# Antibody Fv variants against a DUF2703 domain-containing protein

Target, a DUF2703 domain-containing protein from Bacillota: MKTLKIEWKHLDVEGETCDRCYDTGENLANEVKRLNRALQSKGIEVEWIETKLDDTQIPQSNMLLFNGVPIEDILNIEVSENYCDSCTTLLGAETYCRTVRYEGNEYEDIPAKAIRQAALKVMGIDEEPPAEKSCCSCNSSGCC

Starting Fv, with heavy (H:) and light (L:) chains each numbered sequentially: VH: QITLKESGPTLVKPTQTLTLTCTVSGFSISHKKMHWIRQPPGKALEWLGVIHHNDKKIYNAAFMSRLTITKDNSKNQVVLTMNNMDPVDTATYYCARTKLGLLEFDYWGQGTLVTVSS VL: DIQMTQSPSSLSASVGDRVTITCKASQDINKYLAWYQQKPGKAPKLLIYDAKKRHTGVPDRFSGSGYGTDFTFTISSLQPEDIATYFCQQTLEYPLTFGQGTKLEIK

Folding the sequences together gives this model.
Amino acid sequence: MKTLKIEWKHLDVEGETCDRCYDTGENLANEVKRLNRALQSKGIEVEWIETKLDDTQIPQSNMLLFNGVPIEDILNIEVSENYCDSCTTLLGAETYCRTVRYEGNEYEDIPAKAIRQAALKVMGIDEEPPAEKSCCSCNSSGCC
Amino acid sequence: QITLKESGPTLVKPTQTLTLTCTVSGFSISHKKMHWIRQPPGKALEWLGVIHHNDKKIYNAAFMSRLTITKDNSKNQVVLTMNNMDPVDTATYYCARTKLGLLEFDYWGQGTLVTVSS
Amino acid sequence: DIQMTQSPSSLSASVGDRVTITCKASQDINKYLAWYQQKPGKAPKLLIYDAKKRHTGVPDRFSGSGYGTDFTFTISSLQPEDIATYFCQQTLEYPLTFGQGTKLEIK
Repeated sequence: MKTLKIEWKHLDVEGETCDRCYDTGENLANEVKRLNRALQSKGIEVEWIETKLDDTQIPQSNMLLFNGVPIEDILNIEVSENYCDSCTTLLGAETYCRTVRYEGNEYEDIPAKAIRQAALKVMGIDEEPPAEKSCCSCNSSGCC
Repeated sequence: QITLKESGPTLVKPTQTLTLTCTVSGFSISHKKMHWIRQPPGKALEWLGVIHHNDKKIYNAAFMSRLTITKDNSKNQVVLTMNNMDPVDTATYYCARTKLGLLEFDYWGQGTLVTVSS
Repeated sequence: DIQMTQSPSSLSASVGDRVTITCKASQDINKYLAWYQQKPGKAPKLLIYDAKKRHTGVPDRFSGSGYGTDFTFTISSLQPEDIATYFCQQTLEYPLTFGQGTKLEIK
């Protein structure tokens, strides 16, 4: 049995977090359920934990670590920061929080697709080609 | 001390609109998922829908044509509106919460029985 | 939609007995199952989540097991205060769905 542990670091102010952190956490929790279903036949269990940060640790907020390795290092993607309105409201001070650049777009909340890709890569699993579908069953990857 | 309390009419006539209010104390609904669930007398619980922190809503398909869930963060209240009530909608209505990333309900309101009859 | 089927629908047992209730999902839900206790006229109370983890403050006599589609809830030594209806709920996906319940009575 192999275990993947995903750590979610986020600002916590009296039990609340900023919107991007909240949305990253929701994406993570939902993707972990999908990963557990997909990987059970391979003997892999996926867990996630939250690490609550105070206002001195903002640069680490909205961070995911897969067996201790940041998602940006696994996927070789860029991390930036932008103004965080919800963080600013929670802290009462102008606050900038992490974003990631994934597939040519900047994201405040880390997408479920990026979480899945990082999880599979860390566990050494190549994603199988999608089952054959009609050409018109396209998603963002385009099939026509 | 966390409390959720449902309030509204206990008797409605068929075809009328039901409006129930869940008043929350002990935590802020601004950053929680808030749900409505009902239990017809002697039957299984039925999940009606959820409203997320960012006002995203997901409704049970069986009810979605006549169901609206809204919230007022300043009053810490969640509101259920259900149109075109029918006697089969007689049930105890609960509000409840789930924590981030979870779909089990750790806190429930006391429930309010709504009877739909002529 | 994922259907949850409980058995038995009712159960009568003596104080000190081991009580077992089962819940079956219509499709694989991994570990994502919760158990609730509901006393007459009261809201459900969460006992077990993720199939086997006890919620805060839940006595050790309550336990859960199972994976995939078949789940079991056990009271190791029935107490008088355990008279209630017990429900399972799948916690995998919307719409959230519940078992029809098992009414537990004391002989």

All structures and binding changes here are computational predictions, not experimental observations.

## 1. H:leucine 100 to isoleucine

The sequence containing this mutation is predicted to bind the target far more tightly. Both isomers sit in CDR-H3 against target Trp8, Tyr22, Gly25 and Glu26, but the pose shifts. H:His31 gives up its packing with target Glu16, hydrogen-bonds to Asp19 and meets Tyr22, which also gains a hydrogen bond with H:His52. Branching closer to the backbone may seat the loop so that its neighbours fit better. This variant becomes the parent sequence.

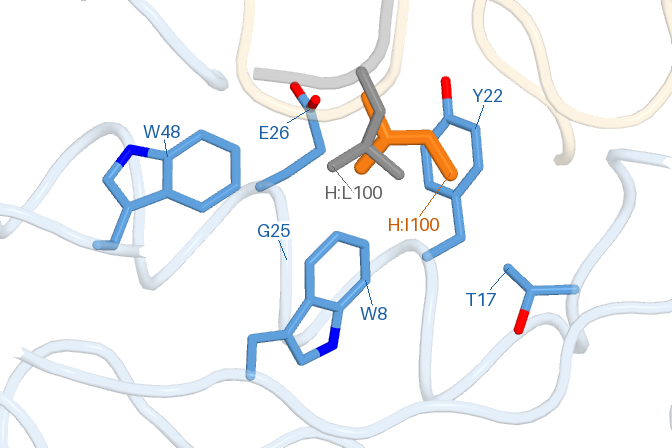
H:leucine 100 (gray) to isoleucine (orange), with target residues including Trp8, Tyr22 and Glu26 in blue. These views use one predicted model apiece and draw its polar contacts as dashes; the description keeps to bonds found in a majority of the models.

## 2. L:asparagine 30 to phenylalanine

The modelled complex holds together far less tightly than that of the parent sequence, which stays. In CDR-L1, asparagine hydrogen-bonds to target Gln40, whereas phenylalanine only lies against Arg37 and Gln40. H:His31 and H:His52 also lose interactions with target Tyr22, and H:His31 loses its bond to the target Thr17 backbone. The ring may both remove a polar anchor and displace the Fv.

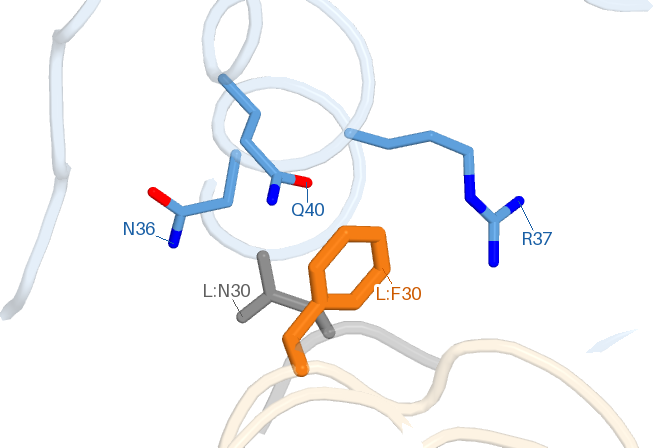
L:asparagine 30 to phenylalanine, beside target Asn36, Arg37 and Gln40.

## 3. H:histidine 53 to tyrosine, H:lysine 99 to alanine

Modelled with the target, this variant is seemingly little different as a binder. In CDR-H2, histidine hydrogen-bonds to target Asp19 and Asp23. Tyrosine keeps only the Asp23 bond but extends the packing from Asp19 and Tyr22 to Asp23, perhaps an even trade. Either residue at H:99 only grazes target Glu26, and H:Ile58 loses contact with target Cys138. Neither mutation is kept here.

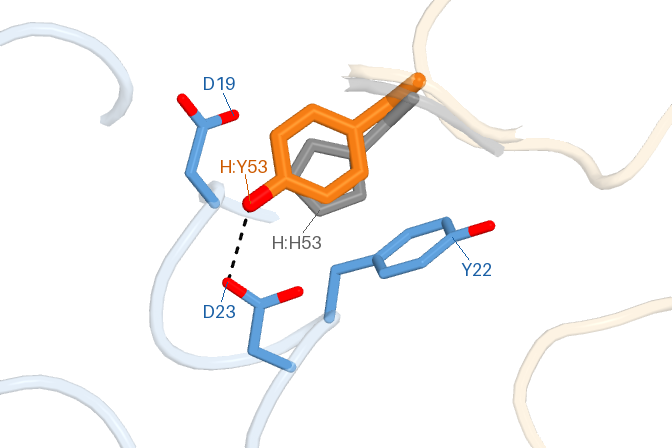
H:histidine 53 to tyrosine, with target Asp19, Tyr22 and Asp23.

## 4. L:aspartate 28 to alanine

The computed verdict on this mutation is destabilizing for binding. Alanine cannot replace the aspartate's hydrogen bond to target Gln40 and makes no lasting contact. The bonds from L:Tyr32 to target Asn36 and framework L:Tyr67 to target Gln40 also disappear, as does the H:Ile58 contact. The aspartate may help align CDR-L1 with this polar stretch of helix. The parent sequence stands.

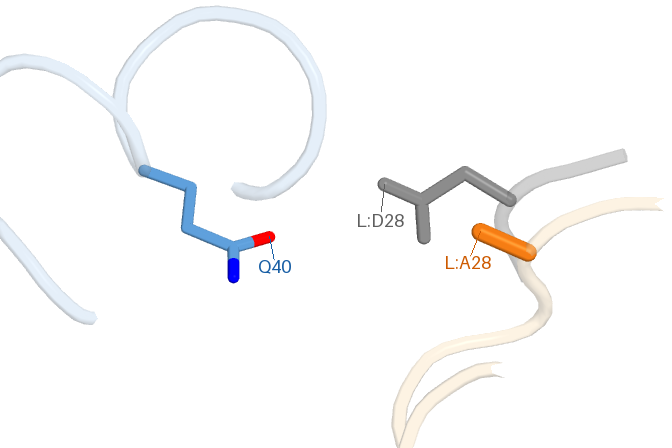
L:aspartate 28 to alanine, near target Gln40.

## 5. H:serine 30 to aspartate, L:tyrosine 32 to phenylalanine

With these mutations, the binder is expected to bind far less tightly, and both are dropped. The variant cannot be placed reliably, so only the old contacts offer clues. L:Tyr32 rests against target Lys33 and hydrogen-bonds to Asn36, and phenylalanine lacks its hydroxyl. H:Ser30 skims target Glu16, which could repel an aspartate. Either change might be responsible.

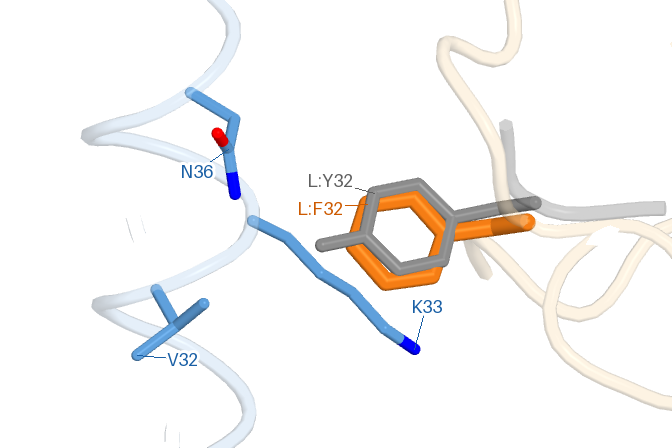
L:tyrosine 32 to phenylalanine, with target Val32, Lys33 and Asn36.

## 6. H:serine 30 to tyrosine, L:asparagine 30 to histidine, L:tyrosine 32 to arginine

This combination seems to hurt predicted binding badly, leaving no dependable binding geometry. It replaces hydrogen-bond partners of target Gln40 and Asn36 and adds bulk near Glu16. Arginine would also bring positive charge near target Lys33 and Arg37, a plausible penalty that is not isolated here. The parent sequence is retained.

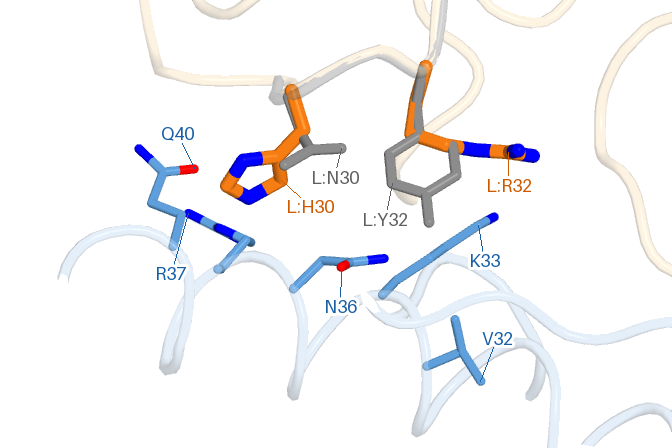
L:asparagine 30 to histidine and L:tyrosine 32 to arginine, laid onto the earlier pose beside target Lys33, Asn36, Arg37 and Gln40.

## 7. H:lysine 33 to histidine, H:isoleucine 100 to phenylalanine, L:tyrosine 32 to asparagine

The sequence containing these mutations is predicted to bind far more loosely and is set aside. Its position on the target is uncertain. Histidine, shorter and mostly neutral, probably cannot preserve the salt bridge from H:Lys33 to target Glu26. Phenylalanine may crowd the surface around target Gly25, and asparagine offers no ring to lie against target Lys33.

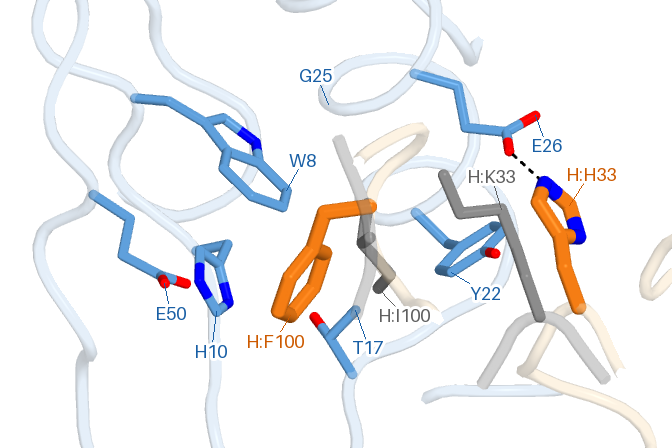
H:isoleucine 100 to phenylalanine and H:lysine 33 to histidine, near target Trp8, Tyr22, Gly25 and Glu26.

## 8. H:lysine 33 to histidine, L:aspartate 28 to glutamate

The complex is computed to be far weaker than that of the parent sequence, which remains in place. Again no trustworthy pose emerges. Glutamate keeps the charge at L:28, but its extra length may misplace the bond to target Gln40. The H:33 mutation shared with variant 7 suggests that the salt bridge matters, although neither variant tests it alone.

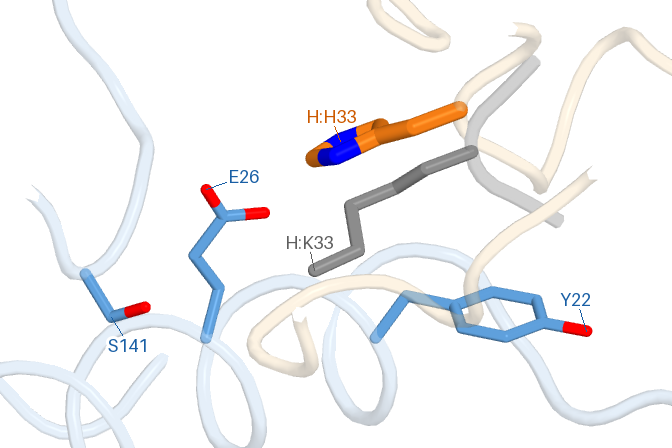
H:lysine 33 to histidine, with target Tyr22, Glu26 and Ser141.

## 9. H:serine 30 to asparagine, H:histidine 53 to tyrosine, H:leucine 102 to tyrosine

Modelled in complex, this variant is seemingly a stronger binder and becomes the parent sequence. H:Asn30 stays marginal to target Glu16, and H:Tyr53 repeats the trade seen in variant 3. In CDR-H3, H:Tyr102 meets target Trp48 as leucine does, possibly with a better ring-to-ring fit. H:His31 gains contact with target Cys18, while H:Ile58 loses target Cys138. No single mutation can take the credit.

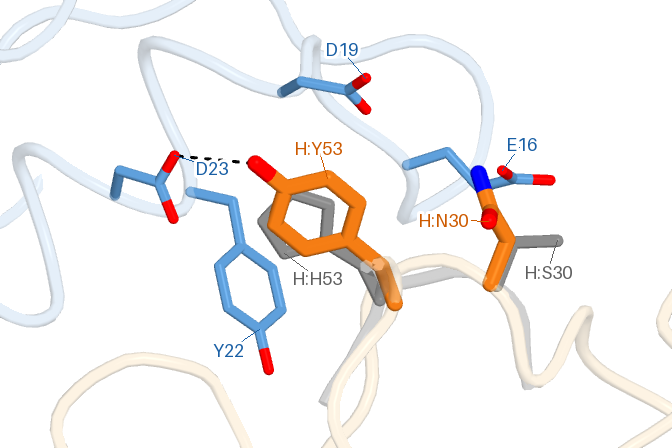
H:histidine 53 to tyrosine and H:serine 30 to asparagine, with target Glu16, Asp19, Tyr22 and Asp23.

## 10. H:threonine 98 to serine, H:lysine 99 to leucine

The predicted effect of this pair is stabilizing for binding, and both mutations join the parent sequence. The contacts do not explain it: before and after, H:98 makes no persistent contact and H:99 only brushes target Glu26. An effect on the shape of CDR-H3 is possible.

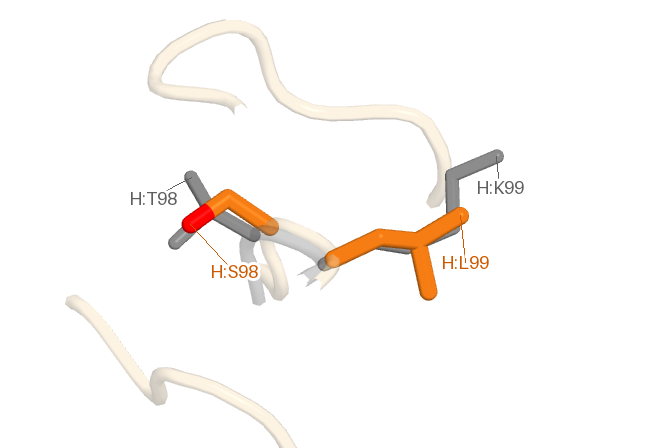
H:lysine 99 to leucine and H:threonine 98 to serine, with no target residue close enough to draw.

## 11. H:isoleucine 100 to proline, H:tyrosine 102 to leucine

With this pair, the binder is expected to bind less tightly, so the parent sequence stays. Proline still touches target Tyr22 but loses Trp8, Gly25 and Glu26. Leucine keeps the contact with target Trp48, and H:His31 adds packing against target Asp19. Poorer filling by the compact, rigid proline is a likely cause, though losing the ring at H:102 may contribute.

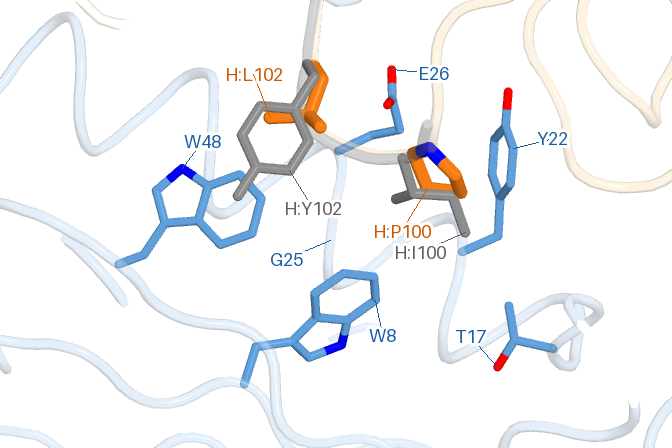
H:isoleucine 100 to proline and H:tyrosine 102 to leucine, near target Trp8, Tyr22, Glu26 and Trp48.

## 12. H:leucine 99 to valine, H:tyrosine 102 to phenylalanine

These mutations seem roughly binding-neutral in the prediction and are not carried forward. Valine, like leucine, hardly reaches target Glu26. Phenylalanine preserves the contact with target Trp48, suggesting that the hydroxyl at H:102 adds little.

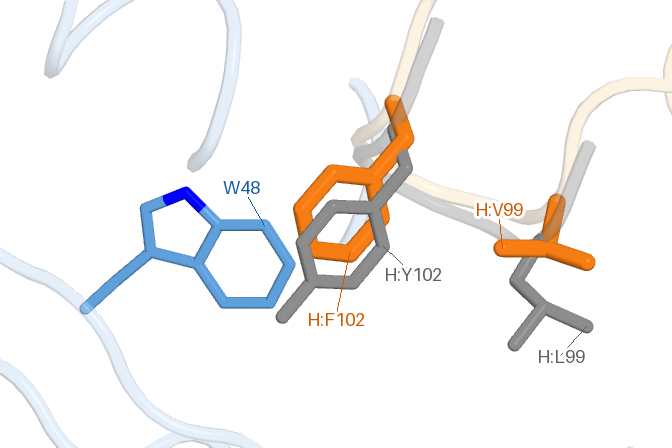
H:tyrosine 102 to phenylalanine and H:leucine 99 to valine, with target Trp48.

## 13. H:tyrosine 102 to tryptophan, L:tyrosine 32 to alanine, L:glutamate 93 to isoleucine

The sequence containing these mutations is predicted to bind more loosely and is not kept. H:Trp102 still meets target Trp48, and L:93 in CDR-L3 remains peripheral to target Arg37. The likeliest cost is at L:32, where alanine loses both target Lys33 and Asn36. Yet a pose survives removal of the whole ring, so the missing hydroxyl alone may not explain variant 5.

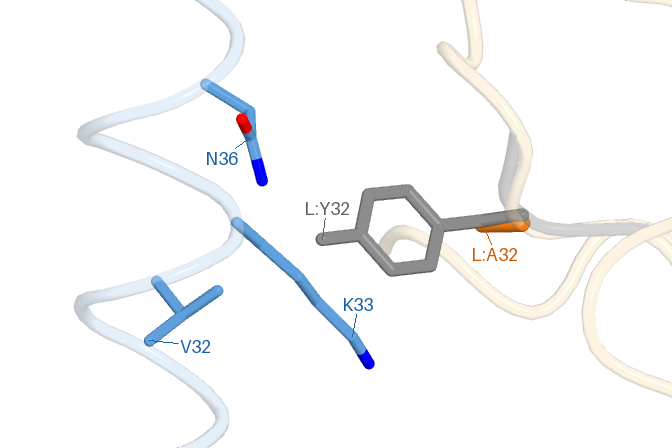
L:tyrosine 32 to alanine, beside target Val32, Lys33 and Asn36.

## 14. H:histidine 31 to asparagine

The modelled complex is about as tight as that of the parent sequence, which is retained. In CDR-H1, asparagine keeps the hydrogen bond to the target Thr17 backbone and now lies against Glu16. It gives up the bond to target Asp19 and the packing with Thr17, Cys18 and Tyr22. The backbone bond may be what matters most, or the new contact may compensate.

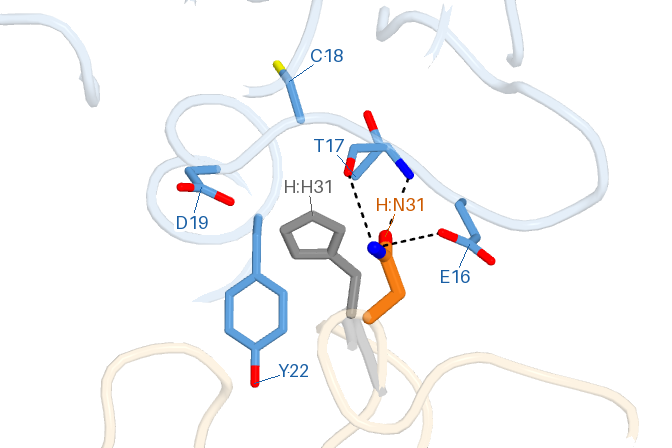
H:histidine 31 to asparagine, with target Glu16, Thr17, Cys18, Asp19 and Tyr22.

## The resulting design

Variant 10 is the best overall, predicted to bind far better than the start: VH: QITLKESGPTLVKPTQTLTLTCTVSGFSINHKKMHWIRQPPGKALEWLGVIHYNDKKIYNAAFMSRLTITKDNSKNQVVLTMNNMDPVDTATYYCARSLIGYLEFDYWGQGTLVTVSS VL: DIQMTQSPSSLSASVGDRVTITCKASQDINKYLAWYQQKPGKAPKLLIYDAKKRHTGVPDRFSGSGYGTDFTFTISSLQPEDIATYFCQQTLEYPLTFGQGTKLEIK

It carries H:Asn30, H:Tyr53, H:Ser98, H:Leu99, H:Ile100 and H:Tyr102 with an unchanged light chain, and its interface is modelled with confidence.

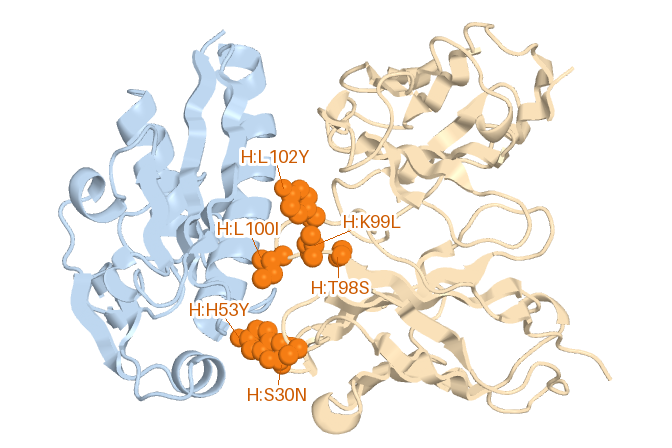
The whole final complex, with the target pale blue, the binder pale orange and side chains that differ from the start as orange spheres.

## What this target wants from a binder

The predictions favor a hydrophobic CDR-H3 surrounded by polar partners. The clearest preference is for isoleucine at H:100, against target Trp8, Tyr22, Gly25 and Glu26. Combined mutations also support tyrosine or phenylalanine at H:102 against target Trp48, and lysine at H:33 for target Glu26, which the H:Gly101 backbone also engages. Nearby, H:His52 hydrogen-bonds to target Tyr22, H:53 accepts histidine or tyrosine facing target Asp23, and H:31 accepts histidine or asparagine facing target Thr17.

On the light chain, the predictions favor tyrosine at L:32 for target Lys33 and Asn36, with the L:Thr91 and L:Leu92 backbones also holding that lysine. Short polar side chains, L:Asp28 and L:Asn30, are preferred near target Gln40, although in the final model it is L:Tyr67 that bonds to it.

Single mutations argue against phenylalanine at L:30 and alanine at L:28. Less directly, combined mutations argue against proline or phenylalanine at H:100, histidine at H:33, aspartate at H:30 and replacing L:Tyr32.